User: What chemical problem does the ParE-like toxin domain-containing protein, a bacterial target, pose for an antibody?

Advisor: The site mixes charged and oily surfaces. Lysines and arginines lie close to aliphatic and aromatic side chains on helices and strands, so a binder must cover nonpolar patches without burying unpartnered charges. Structures and outcomes here are all computed, with no laboratory measurement behind them.

User: The target sequence is: MKSSVTKTFRKRLSELPKSIQEQAVKAYALWKKDPYHPSLQFKRVSQRQPIYSARVTISYRVLGLLESNHIYWYWIGTHDEYDELLKRM

The starting antibody Fv is: VH: EVKLEESGGGLVQPGGSMKLSCAASGFTFSNAEMDWVRQSPEKGLEWVAEILIKLLSYATNYAESVKGRFTISRDDSRSVVYLQMNNLKPEDTGIYYCTGNEFGYWGQGTTLTVSS VL: DIVLTQSPASLAVSLGQRATISCRASESVSDLFESPLNWFQQKAGQPPKFLIYAASNLQSGVPARFSGSGSGTDFSLIIHPVEEDDTAVYFCQQDYTEHDTFGGGTKLEIK

Here is the predicted structure of the unmutated complex.
Amino acid sequence: MKSSVTKTFRKRLSELPKSIQEQAVKAYALWKKDPYHPSLQFKRVSQRQPIYSARVTISYRVLGLLESNHIYWYWIGTHDEYDELLKRM
Amino acid sequence: EVKLEESGGGLVQPGGSMKLSCAASGFTFSNAEMDWVRQSPEKGLEWVAEILIKLLSYATNYAESVKGRFTISRDDSRSVVYLQMNNLKPEDTGIYYCTGNEFGYWGQGTTLTVSS
Amino acid sequence: DIVLTQSPASLAVSLGQRATISCRASESVSDLFESPLNWFQQKAGQPPKFLIYAASNLQSGVPARFSGSGSGTDFSLIIHPVEEDDTAVYFCQQDYTEHDTFGGGTKLEIK
């Protein structure tokens, strides 16, 4: 499964603490090697849309969109922000 | 099959207005960020505008050369993206491409000529 | 905005040989994950076609004779072996900043 990050993701990430930025890099490297590693909790989170989530830390989540066997990581935020986005899906 | 089809180009006088449309099919339009890119012999390929998805509040961004004159918009129910162009200048002349999914999908382009 | 300077402006390469196209960025194109420097092919009368994303990754359906390399400010597109169908203009593009920019293009002709 191919993937890339969007410029929107990069902008959001740059506004987060450096420690979270470093953990996001580690999570992405792990996802590329083993996307179903238990620590990532990589899963589809919408029945109607091909939206996937993964865990960066206990407090931070990322969202990706699947198109043509390629995941575009477009969002990163706190678990509270993530929960609010999922309710509106 | 993915298809993007631009329309609405033509000849217009400086200071005039034109609205471009791009009809999309073959992918989930509402999940794709959409862009306009133009091409001219003098400037080559030049990004013009982007519009994000609903989850990102349909946020927009513009090249400095068109900011304040151009407005990108989208209608997810019809799978169409638009570019409203006002106060057109000869420098805006070129082929306008609709592109989406992080530049993975491109239309054939529609030509805009701004000339007296 | 990040200026992308391509070289050469044009080149002619014999069938089966190697074509190398350079793209230099005015400032580093590198985030924490990758270098968001992309390559596109444009044949006469057609829109651009996406070839390579994040400096070195092939888009689906792109032949393995295309490859990309580089990081920071210096990037290359390599076509080996060159085939007749490769006659086109090649563009680099950066997706690092909010304002995407493209290189000026490199015209490749097959001798």

How are residues labelled?

Advisor: Numbering runs sequentially along each chain, rather than by an antibody scheme. HC and LC mark the binder's heavy and light chains, and unmarked residues are the target's. Each mutant is built on and compared with the incumbent, the best design so far.

User: LC Phe33, in CDR-L1, rests against Val5, Phe9, Leu13, Ala24, Val25 and Tyr28. Might LC Phe33Ser be expected to bind more poorly?

Advisor: Yes, poorer binding is expected. Serine only grazes Val25. LC Leu32 takes over part of the patch, but apparently cannot compensate for a small polar residue facing so much hydrophobic surface.

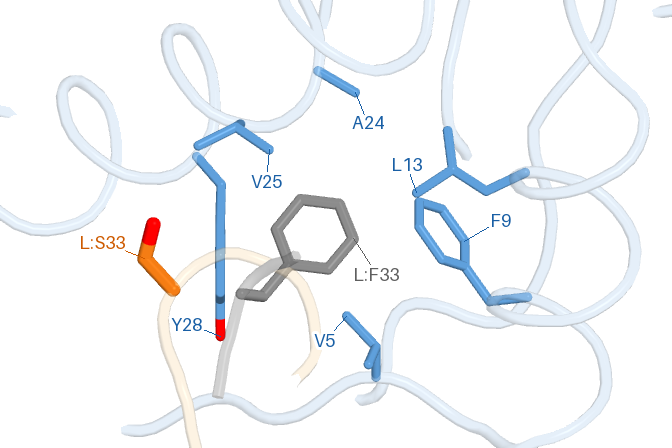
LC Phe33Ser by target Val5, Phe9, Val25 and Tyr28, with the old side chain gray, the new orange and target residues blue. Throughout, dashed lines are the polar contacts of just the one model drawn; the text goes by what most predictions agree on, which may be fewer bonds.

User: HC Phe27 brushes Glu67, HC Glu50 forms a salt bridge with Lys7, and LC Asp95 hydrogen-bonds to Arg10 through backbone. What's the likely effect of HC Phe27Tyr + HC Glu50Ser + LC Asp95Trp?

Advisor: Likely a loss in binding. Tyrosine stays peripheral, while tryptophan keeps the backbone bond and adds contact with Val5, Thr6 and Lys7. However, Lys7 loses that salt bridge and its backbone bond with LC Glu98, which may outweigh the added packing.

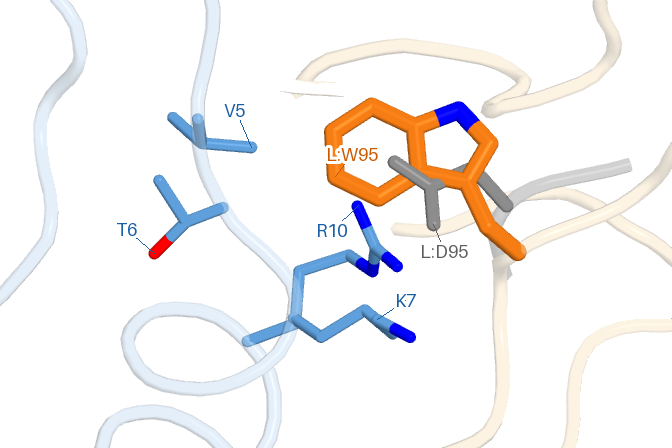
LC Asp95Trp with target Val5, Thr6, Lys7 and Arg10.

User: Back to LC Phe33 and its hydrophobic patch. After LC Phe33Leu, how well does the antibody bind?

Advisor: Probably better than before, so this becomes the incumbent. Leucine covers the same patch except Ala24. Meanwhile Arg10 gains a salt bridge with LC Glu34 and packing from LC Tyr96. A smaller side chain that is still oily may let the loop settle more favourably.

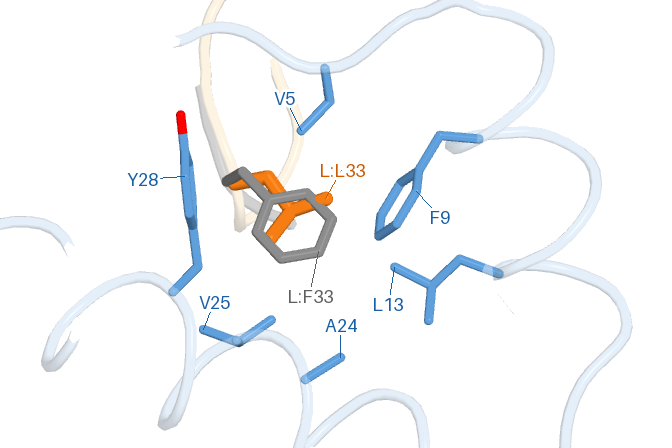
LC Phe33Leu amid target Val5, Phe9, Leu13, Val25 and Tyr28.

User: HC Tyr105, in CDR-H3, leans on Glu67 and hydrogen-bonds to it and Ser68. What's the verdict on HC Tyr105Phe?

Advisor: Unfavourable, with weaker binding predicted. The ring still meets Glu67, but both hydrogen bonds go with the hydroxyl, suggesting that this polar spot needs more than an aromatic surface.

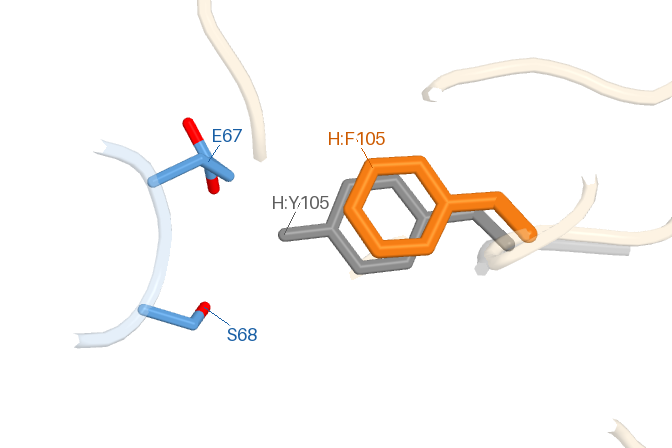
HC Tyr105Phe beside target Glu67 and Ser68.

User: HC Leu55 touches Tyr74, and LC Asp31 and LC Glu34 both pair with Arg10. LC Glu34 also contacts Ser4 and Val5, bonding to the latter's backbone. Would HC Leu55Ser + LC Asp31Lys + LC Glu34Ile make a stronger or weaker candidate?

Advisor: Much weaker, it seems. No reliable binding arrangement emerges, so new contacts can't be described. Removing two acids and placing a positive charge near Arg10 is a plausible cause, though losing the leucine could contribute.

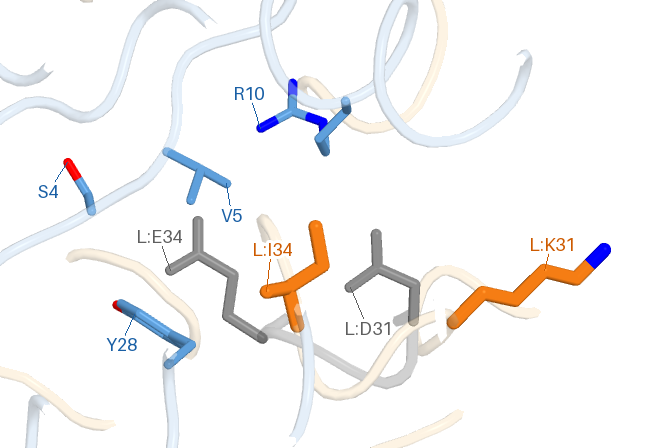
LC Glu34Ile and LC Asp31Lys near target Ser4, Val5 and Arg10.

User: Framework residue LC Tyr53 lies against Lys2, Ser4 and His70. Evaluate LC Tyr53Trp against the incumbent.

Advisor: It probably underperforms by a wide margin. Tryptophan retains those neighbours and adds Ser3, but HC Ile53, HC Glu102 and HC Tyr105 lose packing on Tyr74, Thr6 and Glu67, respectively. The larger ring may lever the target away from the heavy chain.

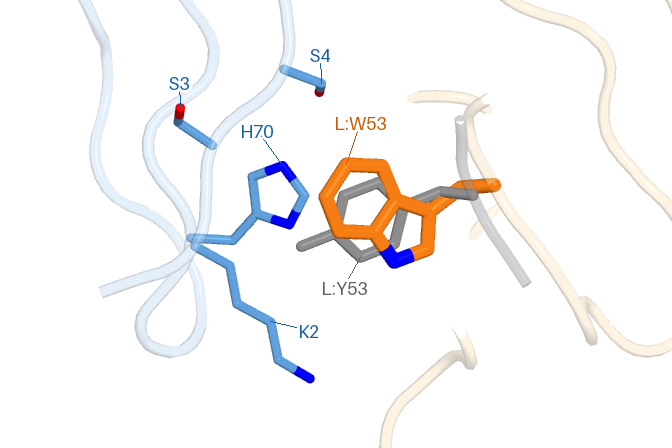
LC Tyr53Trp with target Lys2, Ser3, Ser4 and His70.

User: HC Leu55, in CDR-H2, sits on Tyr74. Might HC Leu55Met be expected to bind more poorly?

Advisor: No; binding should be similar, and the incumbent stays. Methionine also reaches Leu85 and Met89, while HC Leu56 slips off Tyr74. The two effects may cancel.

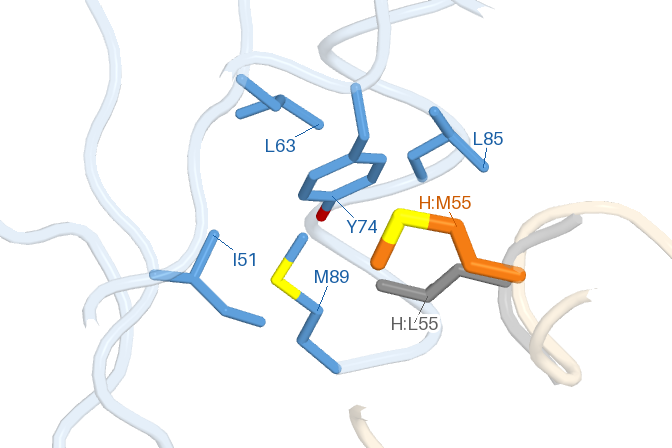
HC Leu55Met near target Tyr74, Leu85 and Met89.

User: HC Asn31 hydrogen-bonds to Gln49 and touches Leu65, HC Leu56 meets Tyr74, and LC Leu33 fills the Val25 patch. What's the likely effect of HC Asn31Asp + HC Leu56Val + LC Leu33Phe?

Advisor: Likely a large loss in binding. Aspartate moves to Tyr74, valine to Thr8 and Arg12, and phenylalanine regains Ala24. HC Asn101 and HC Tyr105 stop packing against Glu67, hinting that the heavy chain shifts. The reversion at LC 33 undoes an earlier gain, but its share of this loss is unclear.

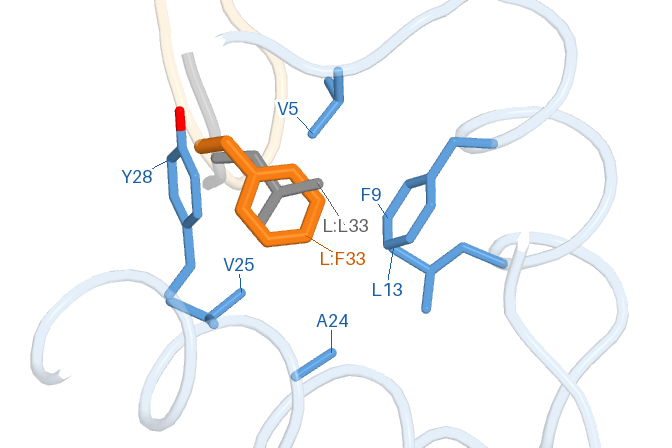
LC Leu33Phe among target Val5, Phe9, Leu13, Ala24, Val25 and Tyr28.

User: LC Asp95, in CDR-L3, has its backbone bond to Arg10. After LC Asp95Thr, how well does the antibody bind?

Advisor: Probably better than before, and the substitution is carried forward. Threonine makes the same bond, so the contacts don't explain the gain. Perhaps it helps to remove an acid that forms no salt bridge with the target.

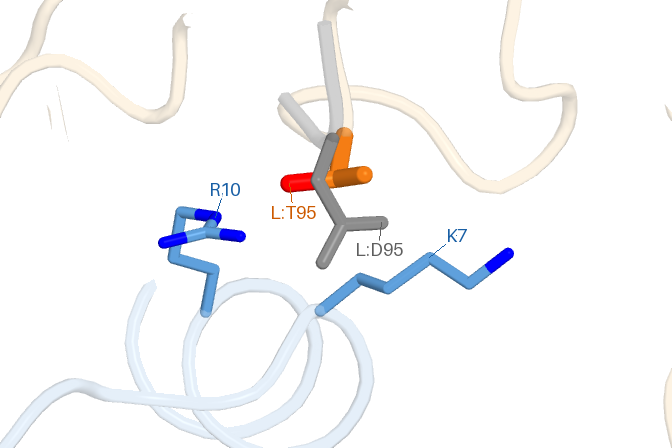
LC Asp95Thr beside target Lys7 and Arg10.

User: LC Glu34 pairs with Arg10, touches Val5 and bonds to its backbone. What's the verdict on LC Glu34Arg?

Advisor: Strongly unfavourable in the prediction, which finds no convincing complex. Reversing the charge presumably turns attraction to Arg10 into repulsion and forfeits the hydrogen bond to Val5. Here a single substitution is enough.

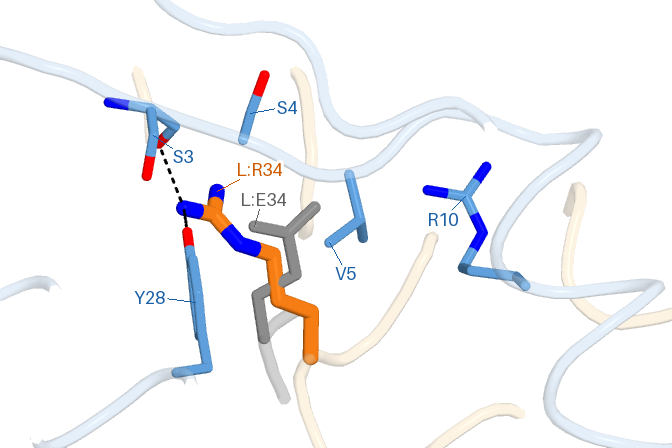
LC Glu34Arg near target Ser4, Val5 and Arg10.

User: In the incumbent, HC Leu55 touches Met89, and LC Glu34 bridges Val5 and Arg10. LC Glu98 pairs with Lys11 and has a backbone bond with Lys7. Would HC Leu55Trp + LC Glu34Leu + LC Glu98Lys be stronger or weaker?

Advisor: Far weaker, it seems, with no trustworthy placement on the target. Two acids that partner the basic helix are gone, one replaced by a positive charge. That could suffice, so tryptophan's own effect remains unknown.

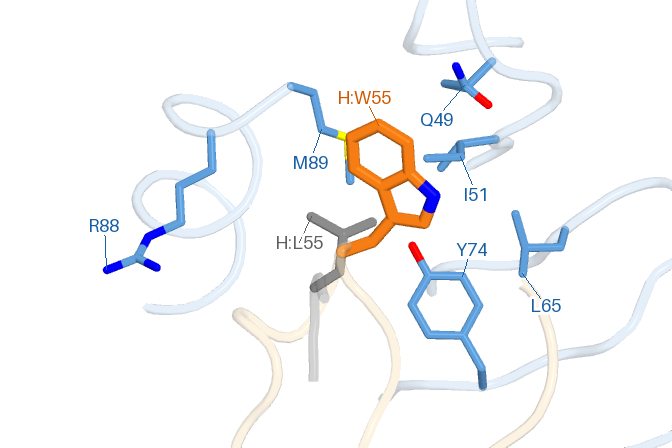
HC Leu55Trp with target Ile51, Tyr74, Arg88 and Met89.

User: LC Leu58, in CDR-L2, makes a backbone hydrogen bond with Lys2. Evaluate LC Leu58His against the incumbent.

Advisor: It probably matches the incumbent and isn't kept. Histidine preserves the bond, which likely depends little on the side chain.

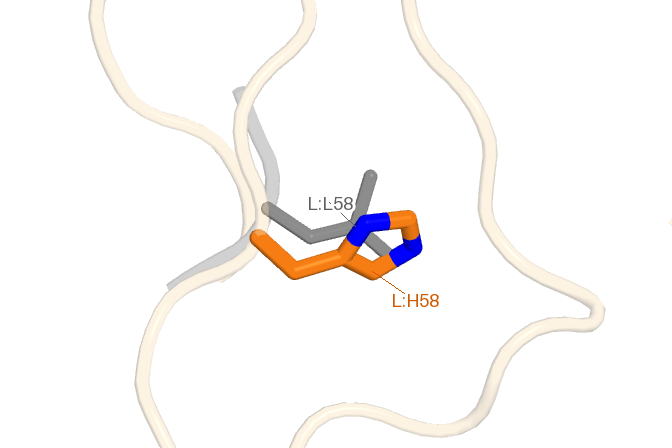
LC Leu58His, with no target residue close enough to draw.

User: HC Glu50 and LC Asp100 both form salt bridges with Lys7, and LC Leu32 touches Val25. Might HC Glu50Asp + LC Leu32Ile + LC Asp100Gln be expected to bind more poorly?

Advisor: Yes, poorer binding is expected. Aspartate keeps its bridge and isoleucine adds Gln21, but glutamine merely rests against Lys7. Although HC Asp35 supplies a new bridge, the LC Glu98 bond to Lys7 and LC Tyr96 packing on Arg10 disappear. The exact placement of acids around Lys7 may matter.

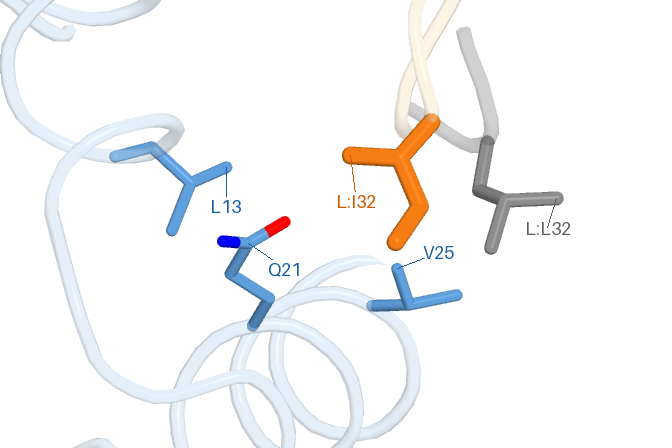
LC Leu32Ile beside target Leu13, Gln21 and Val25.

User: HC Asn31 contacts Gln49 and Leu65, HC Leu56 meets Tyr74, and HC Glu102 lies on Thr6 and Tyr72. What's the likely effect of HC Asn31Ser + HC Leu56Met + HC Glu102Phe?

Advisor: Likely a gain in binding, making this the incumbent. Serine touches Pro50, methionine spans Tyr74 and Trp75, and phenylalanine keeps the glutamate's neighbours. HC Ile53 gains Leu65, while a few light-chain contacts fade, including the LC Thr95 bond to Arg10. Nonpolar side chains plausibly suit these aromatic strand residues, though no substitution can be credited individually.

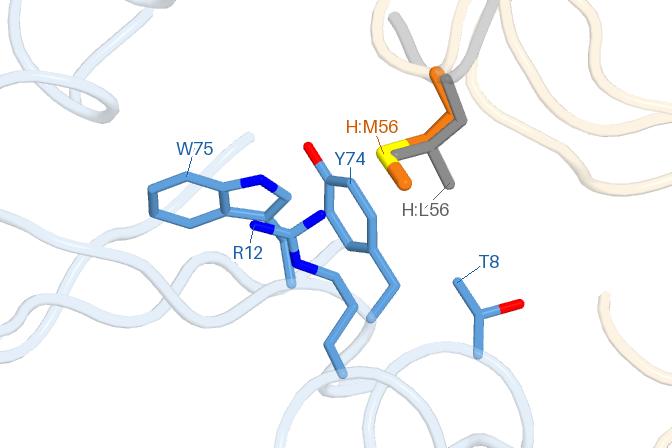
HC Leu56Met with target Thr8, Arg12, Tyr74 and Trp75.

User: LC Tyr96 lies against Arg10. After LC Tyr96Lys, how well does the antibody bind?

Advisor: Probably about as well as before, so tyrosine stays. The new residue bonds to Arg10 through backbone, and LC Asp31 loses its bridge to that arginine. Extra packing on Gln21, Leu13 and Ser4 may offset this.

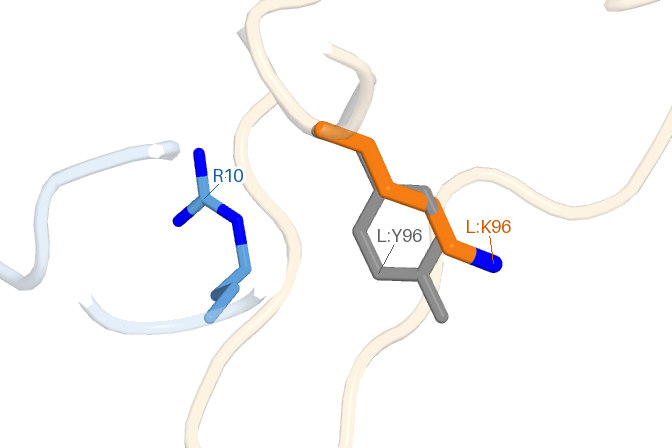
LC Tyr96Lys beside target Arg10.

User: HC Phe27 skims Glu67, HC Leu55 now meets Tyr74, Leu85 and Met89, and HC Phe102 covers Thr6 and Tyr72. What's the verdict on HC Phe27Leu + HC Leu55Phe + HC Phe102Ile?

Advisor: Very unfavourable, with much weaker binding predicted. HC Leu27 has no lasting contact, HC Phe55 trades Met89 for Trp75, and HC Ile102 trades Thr6 for Leu65, adding a backbone bond with Tyr72. HC Met56 loses both aromatic partners, perhaps crowded out by the neighbouring ring. All three substitutions are hydrophobic, so shape evidently matters too.

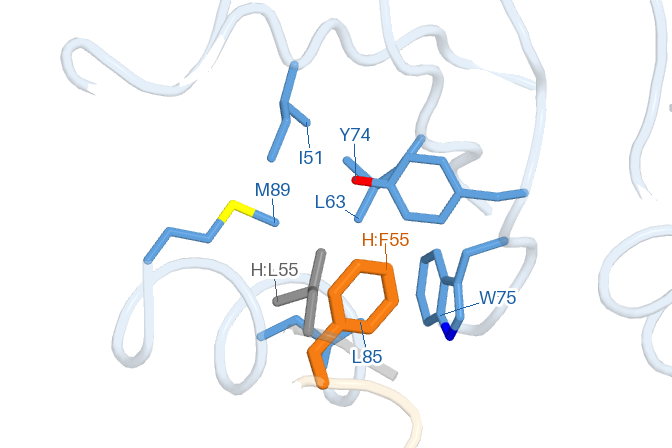
HC Leu55Phe among target Tyr74, Trp75, Leu85 and Met89.

User: HC Leu55 has those same nonpolar neighbours, while LC Leu58 and LC Ser60 hydrogen-bond to Lys2. Would HC Leu55Arg + LC Leu58Ser + LC Ser60Thr be stronger or weaker?

Advisor: Weaker, it seems. Both Lys2 bonds survive. Arginine bonds to Gln49 and lies along Ile51, Tyr74 and Met89, but leaves Leu85. A charge in that oily patch is the likeliest cost, though it isn't tested alone.

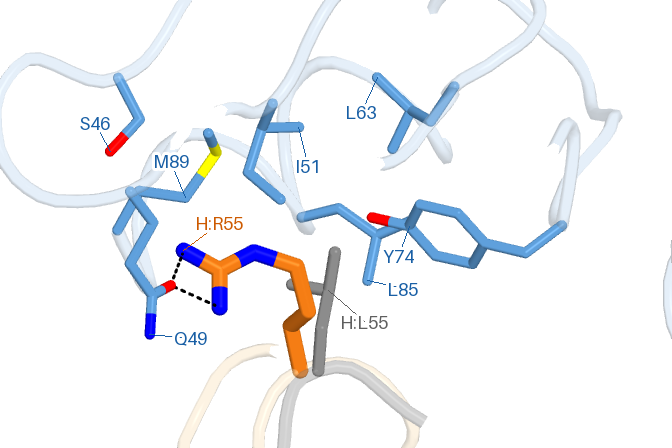
HC Leu55Arg with target Gln49, Ile51, Tyr74, Leu85 and Met89.

User: Which design comes out best overall?

Advisor: The one carrying LC Phe33Leu + LC Asp95Thr + HC Asn31Ser + HC Leu56Met + HC Glu102Phe, predicted to bind far better than the start.

Its sequence is: VH: EVKLEESGGGLVQPGGSMKLSCAASGFTFSSAEMDWVRQSPEKGLEWVAEILIKLMSYATNYAESVKGRFTISRDDSRSVVYLQMNNLKPEDTGIYYCTGNFFGYWGQGTTLTVSS VL: DIVLTQSPASLAVSLGQRATISCRASESVSDLLESPLNWFQQKAGQPPKFLIYAASNLQSGVPARFSGSGSGTDFSLIIHPVEEDDTAVYFCQQTYTEHDTFGGGTKLEIK

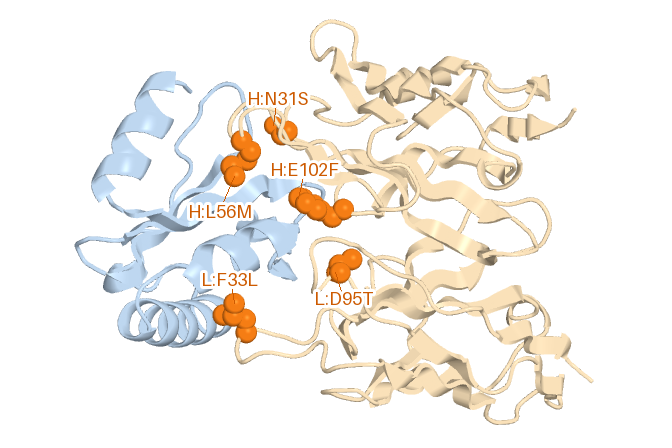
The final complex, target pale blue and binder pale orange, with side chains that differ from the start as orange spheres.

User: What does this target want from a binder?

Advisor: The predictions favour well-placed acids along the basic helix: HC Glu50 and LC Asp100 for Lys7, LC Asp31 and especially LC Glu34 for Arg10, and LC Glu98 for Lys11. LC 95 needs no charge and does better as threonine.

For nonpolar surfaces, they favour leucine over phenylalanine or serine at LC 33, and leucine or methionine at HC 55. HC Met56 and HC Phe102, against Tyr74 and Tyr72, are supported only as a set with HC Ser31. HC Tyr105 should keep its hydroxyl for Glu67 and Ser68, whereas LC 58 and LC 96 appear more tolerant.

They argue against a positive charge at LC 34, tryptophan at LC 53 and, less certainly, bulky rings or charges at HC 55. Added contacts deserve caution whenever they displace existing ones.